# Shaping a minibinder against phosphoglycolate phosphatase

The starting design was a helical minibinder of 83 residues that sat against a bacterial phosphoglycolate phosphatase, mainly through its second helix, fourth helix and C-terminal tail. All structures and changes in binding described here were computed, not measured.

Target sequence: MFSPRALAFDLDGTLIDTRPDIAAACNHALVLSGRRELRPEVIARYVGDGARRLVARAAGLTDVDAELDPIVESFVAYYLEHPVVHTTWMPHAQAMLDALQGVPLAVCTNKPSTVAERVLRTLGVFDRFATVVGGGDTPEGKPSGQPMELVASRLDVPCKAMIIIGDGTQDVLAGRAVGARTIAVSCGYTSVADLRRANPDVIVDTLAEVAPIVERWRESTVRTRSLV

Starting binder: MSERERRIIAAGIAMARDMRDESFAGFLENFPHYNSPFTEEELERLEELAEAFAASDDPEEKRRIYDEFKAVIDFRFFVNNYL

Modelled complex:
Amino acid sequence: MFSPRALAFDLDGTLIDTRPDIAAACNHALVLSGRRELRPEVIARYVGDGARRLVARAAGLTDVDAELDPIVESFVAYYLEHPVVHTTWMPHAQAMLDALQGVPLAVCTNKPSTVAERVLRTLGVFDRFATVVGGGDTPEGKPSGQPMELVASRLDVPCKAMIIIGDGTQDVLAGRAVGARTIAVSCGYTSVADLRRANPDVIVDTLAEVAPIVERWRESTVRTRSLV
Amino acid sequence: MSERERRIIAAGIAMARDMRDESFAGFLENFPHYNSPFTEEELERLEELAEAFAASDDPEEKRRIYDEFKAVIDFRFFVNNYL
Repeated sequence: MFSPRALAFDLDGTLIDTRPDIAAACNHALVLSGRRELRPEVIARYVGDGARRLVARAAGLTDVDAELDPIVESFVAYYLEHPVVHTTWMPHAQAMLDALQGVPLAVCTNKPSTVAERVLRTLGVFDRFATVVGGGDTPEGKPSGQPMELVASRLDVPCKAMIIIGDGTQDVLAGRAVGARTIAVSCGYTSVADLRRANPDVIVDTLAEVAPIVERWRESTVRTRSLV
Repeated sequence: MSERERRIIAAGIAMARDMRDESFAGFLENFPHYNSPFTEEELERLEELAEAFAASDDPEEKRRIYDEFKAVIDFRFFVNNYL
């Protein structure tokens, strides 16, 4: 029997598209290092394995090159000063959040919690979330279940009564670690093949599918029991 | 984590609580679990900021000092642990 008591959302690649601002920060750092800019779509392919690895790929360096350190620092400094310049909502994200009113909503992100709060306030939506759990709020981030446990604790709900919605394998794994249901979103930063290997409960192509699935899970549990 | 770093983190927690920023205080309590070695320059700056915060009676000056302290911490955390 499933009655959802809270929904937790990943941020980057799920609710918001952060790739253009990441690309801008990367190109800023490349130019300062005496390199040519790359096309934003090239840089976007490097996202997902950490800031250092992203910059190393963009600069044509290895993870251990000493030359890399100042380029990474320039990238991060720029991004922290300009986190929401080109960042937009993922398609259907706001309509999805509007459709889910009446159920507590949370953010569960590995983005550093102070940066996540600043981004959500800049977008004018911080107060739409009952809690925001970000990187550093627990001893381990996703794929550990600890961030989801903190969401559950703050909202006073069972972990098993939660749904996590995210575009990363870390979201699926974090939800599974605590017995929450998992909706993987394939339109973000992670390939469908990788998402399938993490064994989510559902994979959706767009956020427009989320609210109907949540309602169907609630109705299916009630209606199925009535017929038997 | 060095004793110097532990003292800086403890000062940061005290500053965050003085500023009623429980979110950042909680972040700093977890900070030792992350790979976030500061540079010598960063350690010196964080010490300066903590001393300046403790010495200030001006709320606007305290806010500016605190915001810079947070920025140094956020920067190092981001470089070593995110994206």

On binder helix 4, F75, F78 and V79 covered a target helix around V76 and L80, while R76 formed a salt bridge with target E73. In the tail, Y82 hydrogen-bonded to target D12, and L83 lay against target I22, A51 and F75. Binder F27, N30, H33, Y34 and F77 met the target loop from G135 to P139. Substitutions always refer to the binder.

## 1. V79W/L83Y

With V79W/L83Y in this binder, predicted binding to the target went down. Binder V79 had rested on target V76, and binder L83 in the hydrophobic pocket formed by target I22, A51 and F75. The variant could not be placed reliably. Two larger side chains may have crowded the interface, but neither could be blamed separately.

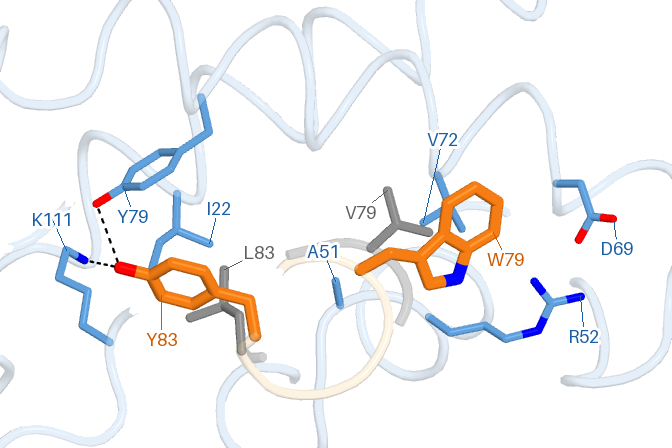
L83Y and V79W near target I22, A51, V72 and Y79, with old side chains in gray, new ones in orange and target residues in blue. Here and below, any dashes link polar atoms that lie close in one sampled model; only those that persist from model to model count as bonds in the text.

## 2. F75K/L83F

For F75K/L83F, modelled binding deteriorated versus the starting design. Binder F75 had spread its ring over target E73, V76, A77 and L80. Lysine removed that aromatic surface while phenylalanine enlarged the terminal side chain. No dependable binding arrangement emerged, so there were no new contacts to explain the loss.

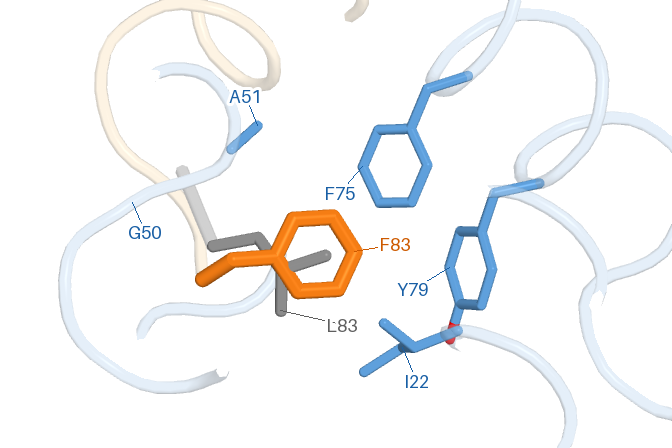
L83F beside target I22, G50, A51, F75 and Y79.

## 3. R76Q/Y82L

The predicted outcome of R76Q/Y82L was a loss of binding. Neutral glutamine could not keep the salt bridge to target E73, and leucine lacked the hydroxyl for a hydrogen bond to target D12. Giving up either polar interaction could have mattered, although the variant's position on the target was too uncertain to tell.

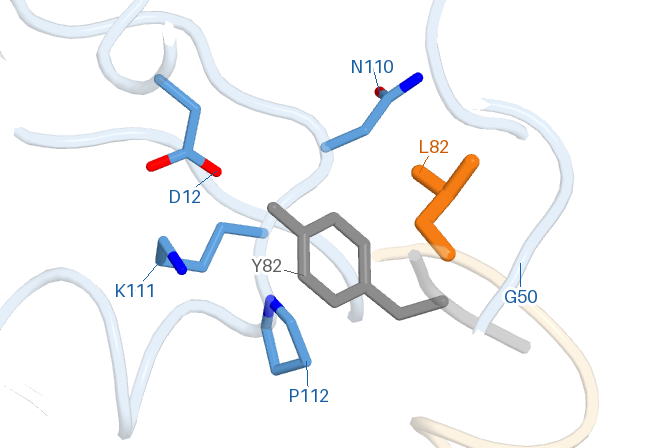
Y82L with target D12, G50, N110, K111 and P112.

## 4. F24W/F75W

As a result of F24W/F75W, computed affinity was lost, and the starting design remained in place. Binder F24 had touched target T114, and binder F75 the helix around target V76. Tryptophan kept both sites aromatic but may have been too bulky at one or both; no trustworthy complex was available to check this.

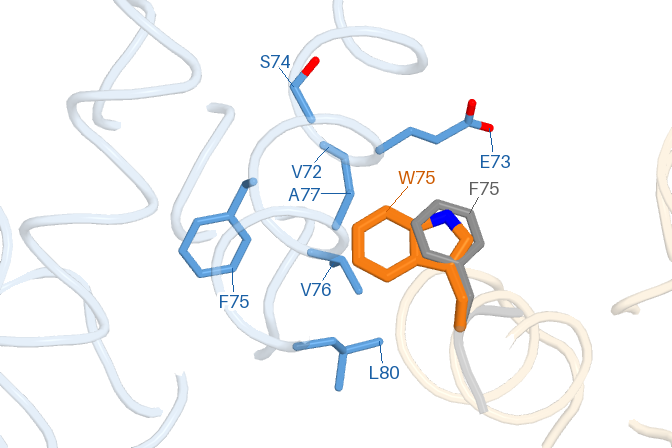
F75W, with the variant overlaid on the earlier design's pose, near target E73, V76, A77 and L80.

## 5. A71F/F75K

With A71F/F75K, predicted affinity improved over the starting design, making this the best design so far. Binder A71 had made no lasting contact, whereas F71 reached target A77, L80 and E81. Binder K75 formed a salt bridge with target E73 and still lay against target V76 and L80, as lysine's long hydrocarbon stem allows. Elsewhere, binder V79 gained contact with target V72, and binder E42 came near the like-charged target E73.

F75K had also been part of the unsuccessful variant 2, so its company mattered. Plausibly, the ring at binder position 71 made up for the one removed at 75.

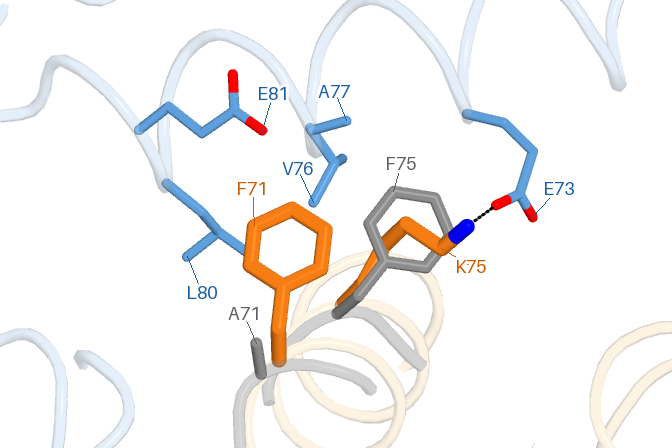
F75K and A71F against target E73, V76, A77, L80 and E81.

## 6. F78M/L83F

When F78M/L83F was added, predicted binding went up, and both substitutions were carried forward with A71F/F75K. Binder F83 kept leucine's pocket contacts and its backbone hydrogen bonds to target G48, D49 and G50, while adding packing against target G50, V76 and Y79. Binder M78 held on to target Y79, L80 and P112 but let go of V76, and binder Y82 lost contact with target P112.

Flexible methionine may have left room for the terminal ring to fill the pocket. That would fit variant 2, where L83F came with binder F78 still present, though neither substitution was tested alone.

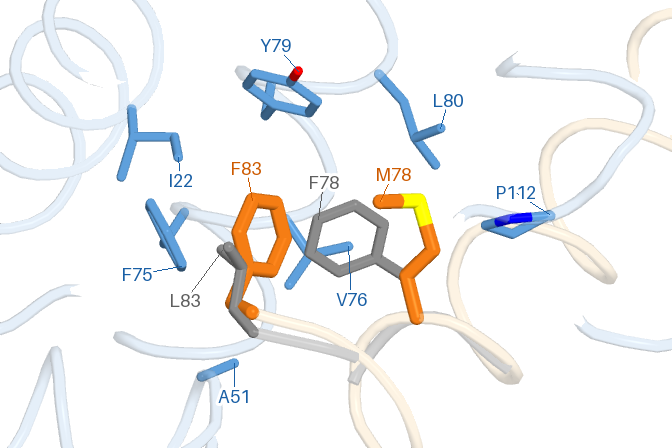
L83F and F78M among target I22, A51, F75, V76, Y79, L80 and P112.

## 7. F24S/Y82S

Under F24S/Y82S, computed binding fell below that of the best design so far. Binder position 24 only grazed target T114 before and after. Binder Y82, however, had hydrogen-bonded to target D12, made a backbone bond with target A51 and leaned on target N110 and K111; serine merely brushed N110. Its short reach was the likelier cause of the loss, which a new hydrogen bond from binder S23 to target E117 did not offset.

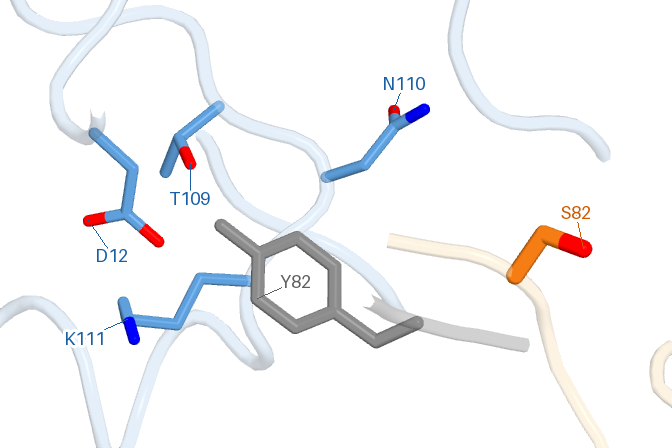
Y82S near target D12, T109, N110 and K111.

## 8. N30T/D74K

The outcome of N30T/D74K was a large predicted loss of binding. Binder N30 had hydrogen-bonded to the backbone of target G136 and D137, while binder D74 had only skimmed target L80, P112, T114 and V115. The variant found no convincing placement. Threonine may have been too short to replace the asparagine amide, but the charge reversal could also have contributed.

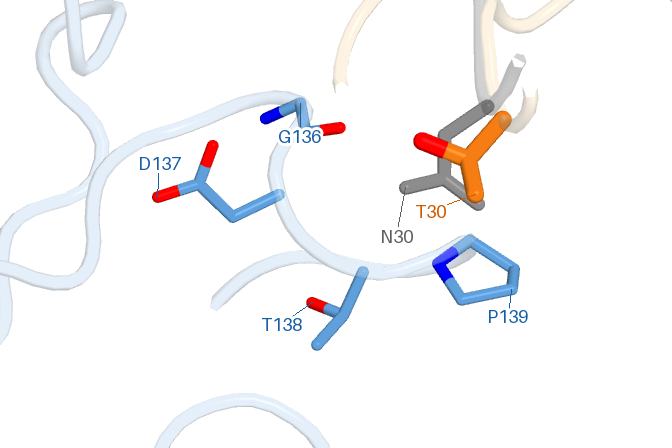
N30T, with the variant superimposed on the earlier design's pose, beside target G136, D137, T138 and P139.

## 9. G26V/F83Y

As a result of G26V/F83Y, modelled affinity declined. Binder position 26 stayed at the fringe of the interface near target G136. Binder Y83 lost the pocket packing and backbone hydrogen bonds of F83, keeping only a glancing contact with target G50. The cost of burying a hydroxyl among hydrophobic residues was a likely reason, consistent with the tyrosine in variant 1.

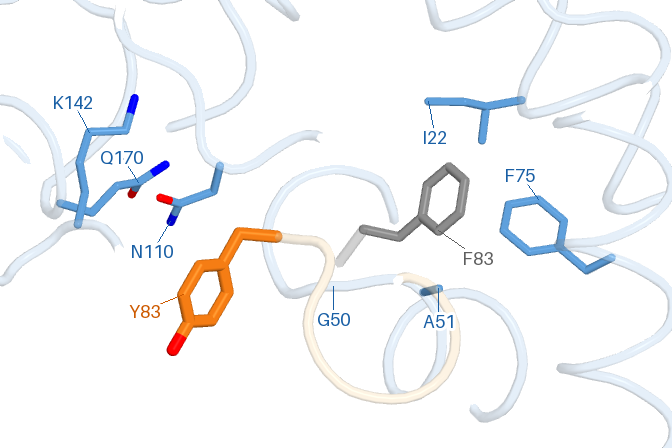
F83Y with target I22, G50, A51, F75, N110, K142 and Q170.

## 10. N30I/M78W

With N30I/M78W, expected affinity was greatly diminished versus the best design so far. Isoleucine had no side-chain group to bond with the backbone of target G136 and D137. Tryptophan put a rigid double ring where methionine had fitted against target Y79, L80 and P112. Either could have disrupted the interface, which could no longer be modelled with confidence.

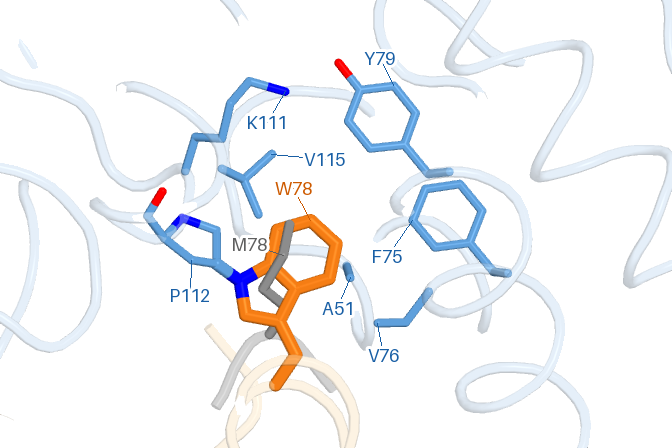
M78W amid target A51, F75, V76, Y79, K111, P112 and V115.

## 11. F71Y/F83I

When F71Y/F83I was introduced, predicted binding went down sharply. Binder Y71 gained a hydrogen bond to target E81 and stayed on L80, but lost A77. Binder I83 still touched target A51 and F75 but no longer reached I22, V76 or Y79, and of its backbone bonds kept only that to target G50. The smaller, branched side chain probably underfilled the pocket, though both sites lost packing.

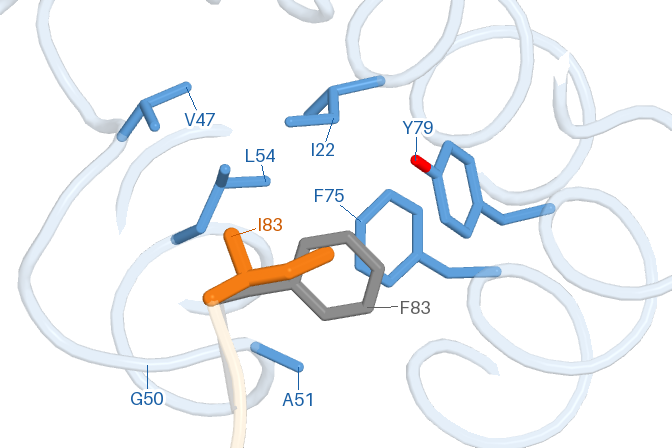
F83I near target I22, V47, G50, A51, L54, F75 and Y79.

## 12. K75F/F83L

For K75F/F83L, modelled binding deteriorated greatly versus the best design so far. Both substitutions restored starting residues. Binder F75 covered the target helix but could not form the salt bridge to target E73. Binder L83 lost target I22, V76 and Y79, along with the backbone hydrogen bonds. With the slimmer methionine now at binder position 78, leucine may have left this region loosely packed.

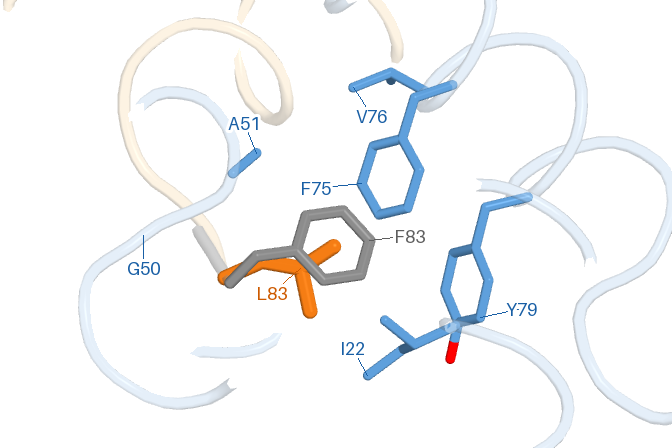
F83L beside target I22, G50, A51, F75, V76 and Y79.

## 13. N30S/M78Y

The computed outcome of N30S/M78Y was a large loss of binding. Serine, though polar, was shorter than the asparagine that had reached target G136 and D137, and tyrosine returned a ring to the site by target Y79 and P112. The result echoed variant 10, but with no reliable complex the two effects could not be separated.

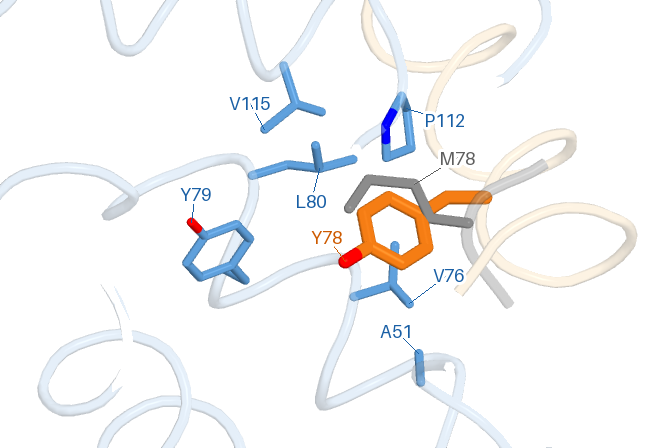
M78Y with target A51, V76, Y79, L80, P112 and V115.

## 14. F27Y/F71M

As a result of F27Y/F71M, much of the predicted affinity was lost. Binder F27 had lain on target G135 and G136, where the absence of side chains lets a ring approach the backbone, and binder F71 on target A77, L80 and E81. The added hydroxyl or the missing ring may have hurt, but the variant's uncertain placement left this open.

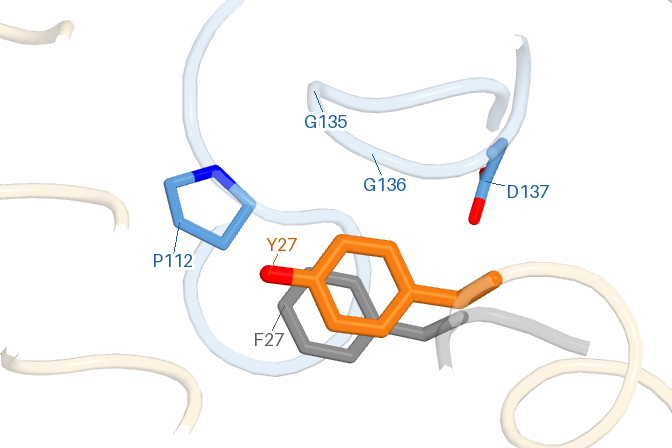
F27Y near target P112, G135, G136 and D137.

## 15. A14G/S23I

With A14G/S23I, predicted affinity diminished versus the best design so far. Binder S23 had scarcely reached target S113, whereas I23 contacted target S113, T114, E117 and F126. However, binder D21 came close to the similarly negative target E117, and binder N30 and Y34 lost contacts along target P139 to G141. Binder position 14 stayed off the interface, where glycine may have destabilized helix 1. Added packing at one edge evidently did not outweigh the costs.

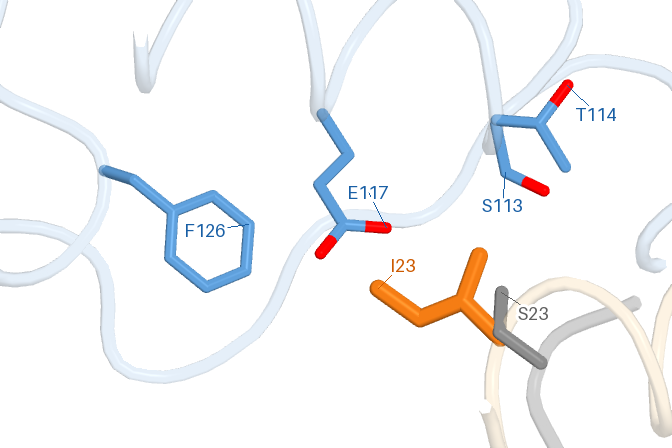
S23I beside target S113, T114, E117 and F126.

## 16. Y66L/I73M

When Y66L/I73M was made, predicted binding went up, and both substitutions were kept. Neither of these positions on binder helix 4 touched the target consistently, before or after, so direct contacts did not explain the gain. A change in the binder's own packing was one possibility.

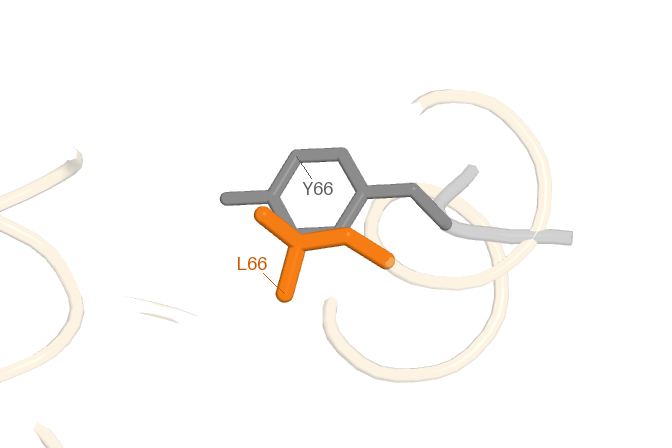
Y66L on the binder, with no target residue near enough to be drawn.

## The resulting design

Variant 16 was the best overall, carrying Y66L/A71F/I73M/F75K/F78M/L83F. Its predicted binding was far better than that of the starting design, and its interface was modelled with confidence.

Final binder: MSERERRIIAAGIAMARDMRDESFAGFLENFPHYNSPFTEEELERLEELAEAFAASDDPEEKRRILDEFKFVMDKRFMVNNYF

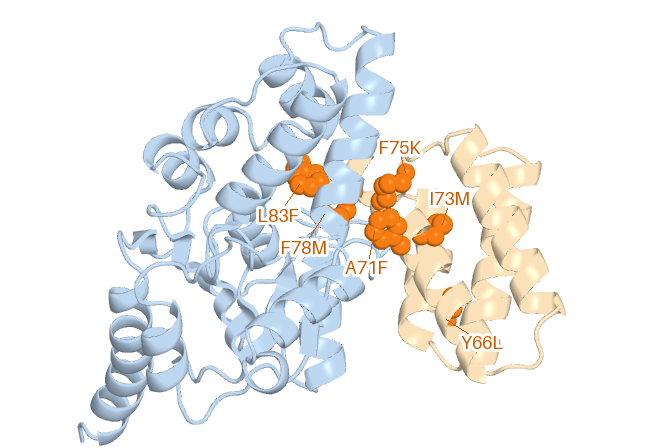
The whole final complex, with the target in pale blue, the binder in pale orange and side chains that differ from the start as orange spheres.

## What this target wants from a binder

Because substitutions came in pairs, preferences at single positions are inferences. The predictions favored phenylalanine at binder position 83, filling the pocket of target I22, A51, F75, V76 and Y79, with a flexible methionine nearby at 78. Along the target helix, they favored phenylalanine at binder position 71 over target A77 and L80, a small hydrophobic residue at binder 79, and binder K75 and R76 facing target E73.

The best predicted designs also kept binder Y82 bonded to target D12, binder N30 bonded to the backbone of target G136 and D137, and the rings of binder F27, Y34 and F77 against that loop. Away from the interface, the predictions favored binder L66 with M73.

They disfavored variants with tyrosine or smaller aliphatic residues at binder position 83, tryptophan or tyrosine at 78, tryptophan at 75 or 79, and any of the replacements tried for binder N30 or Y82.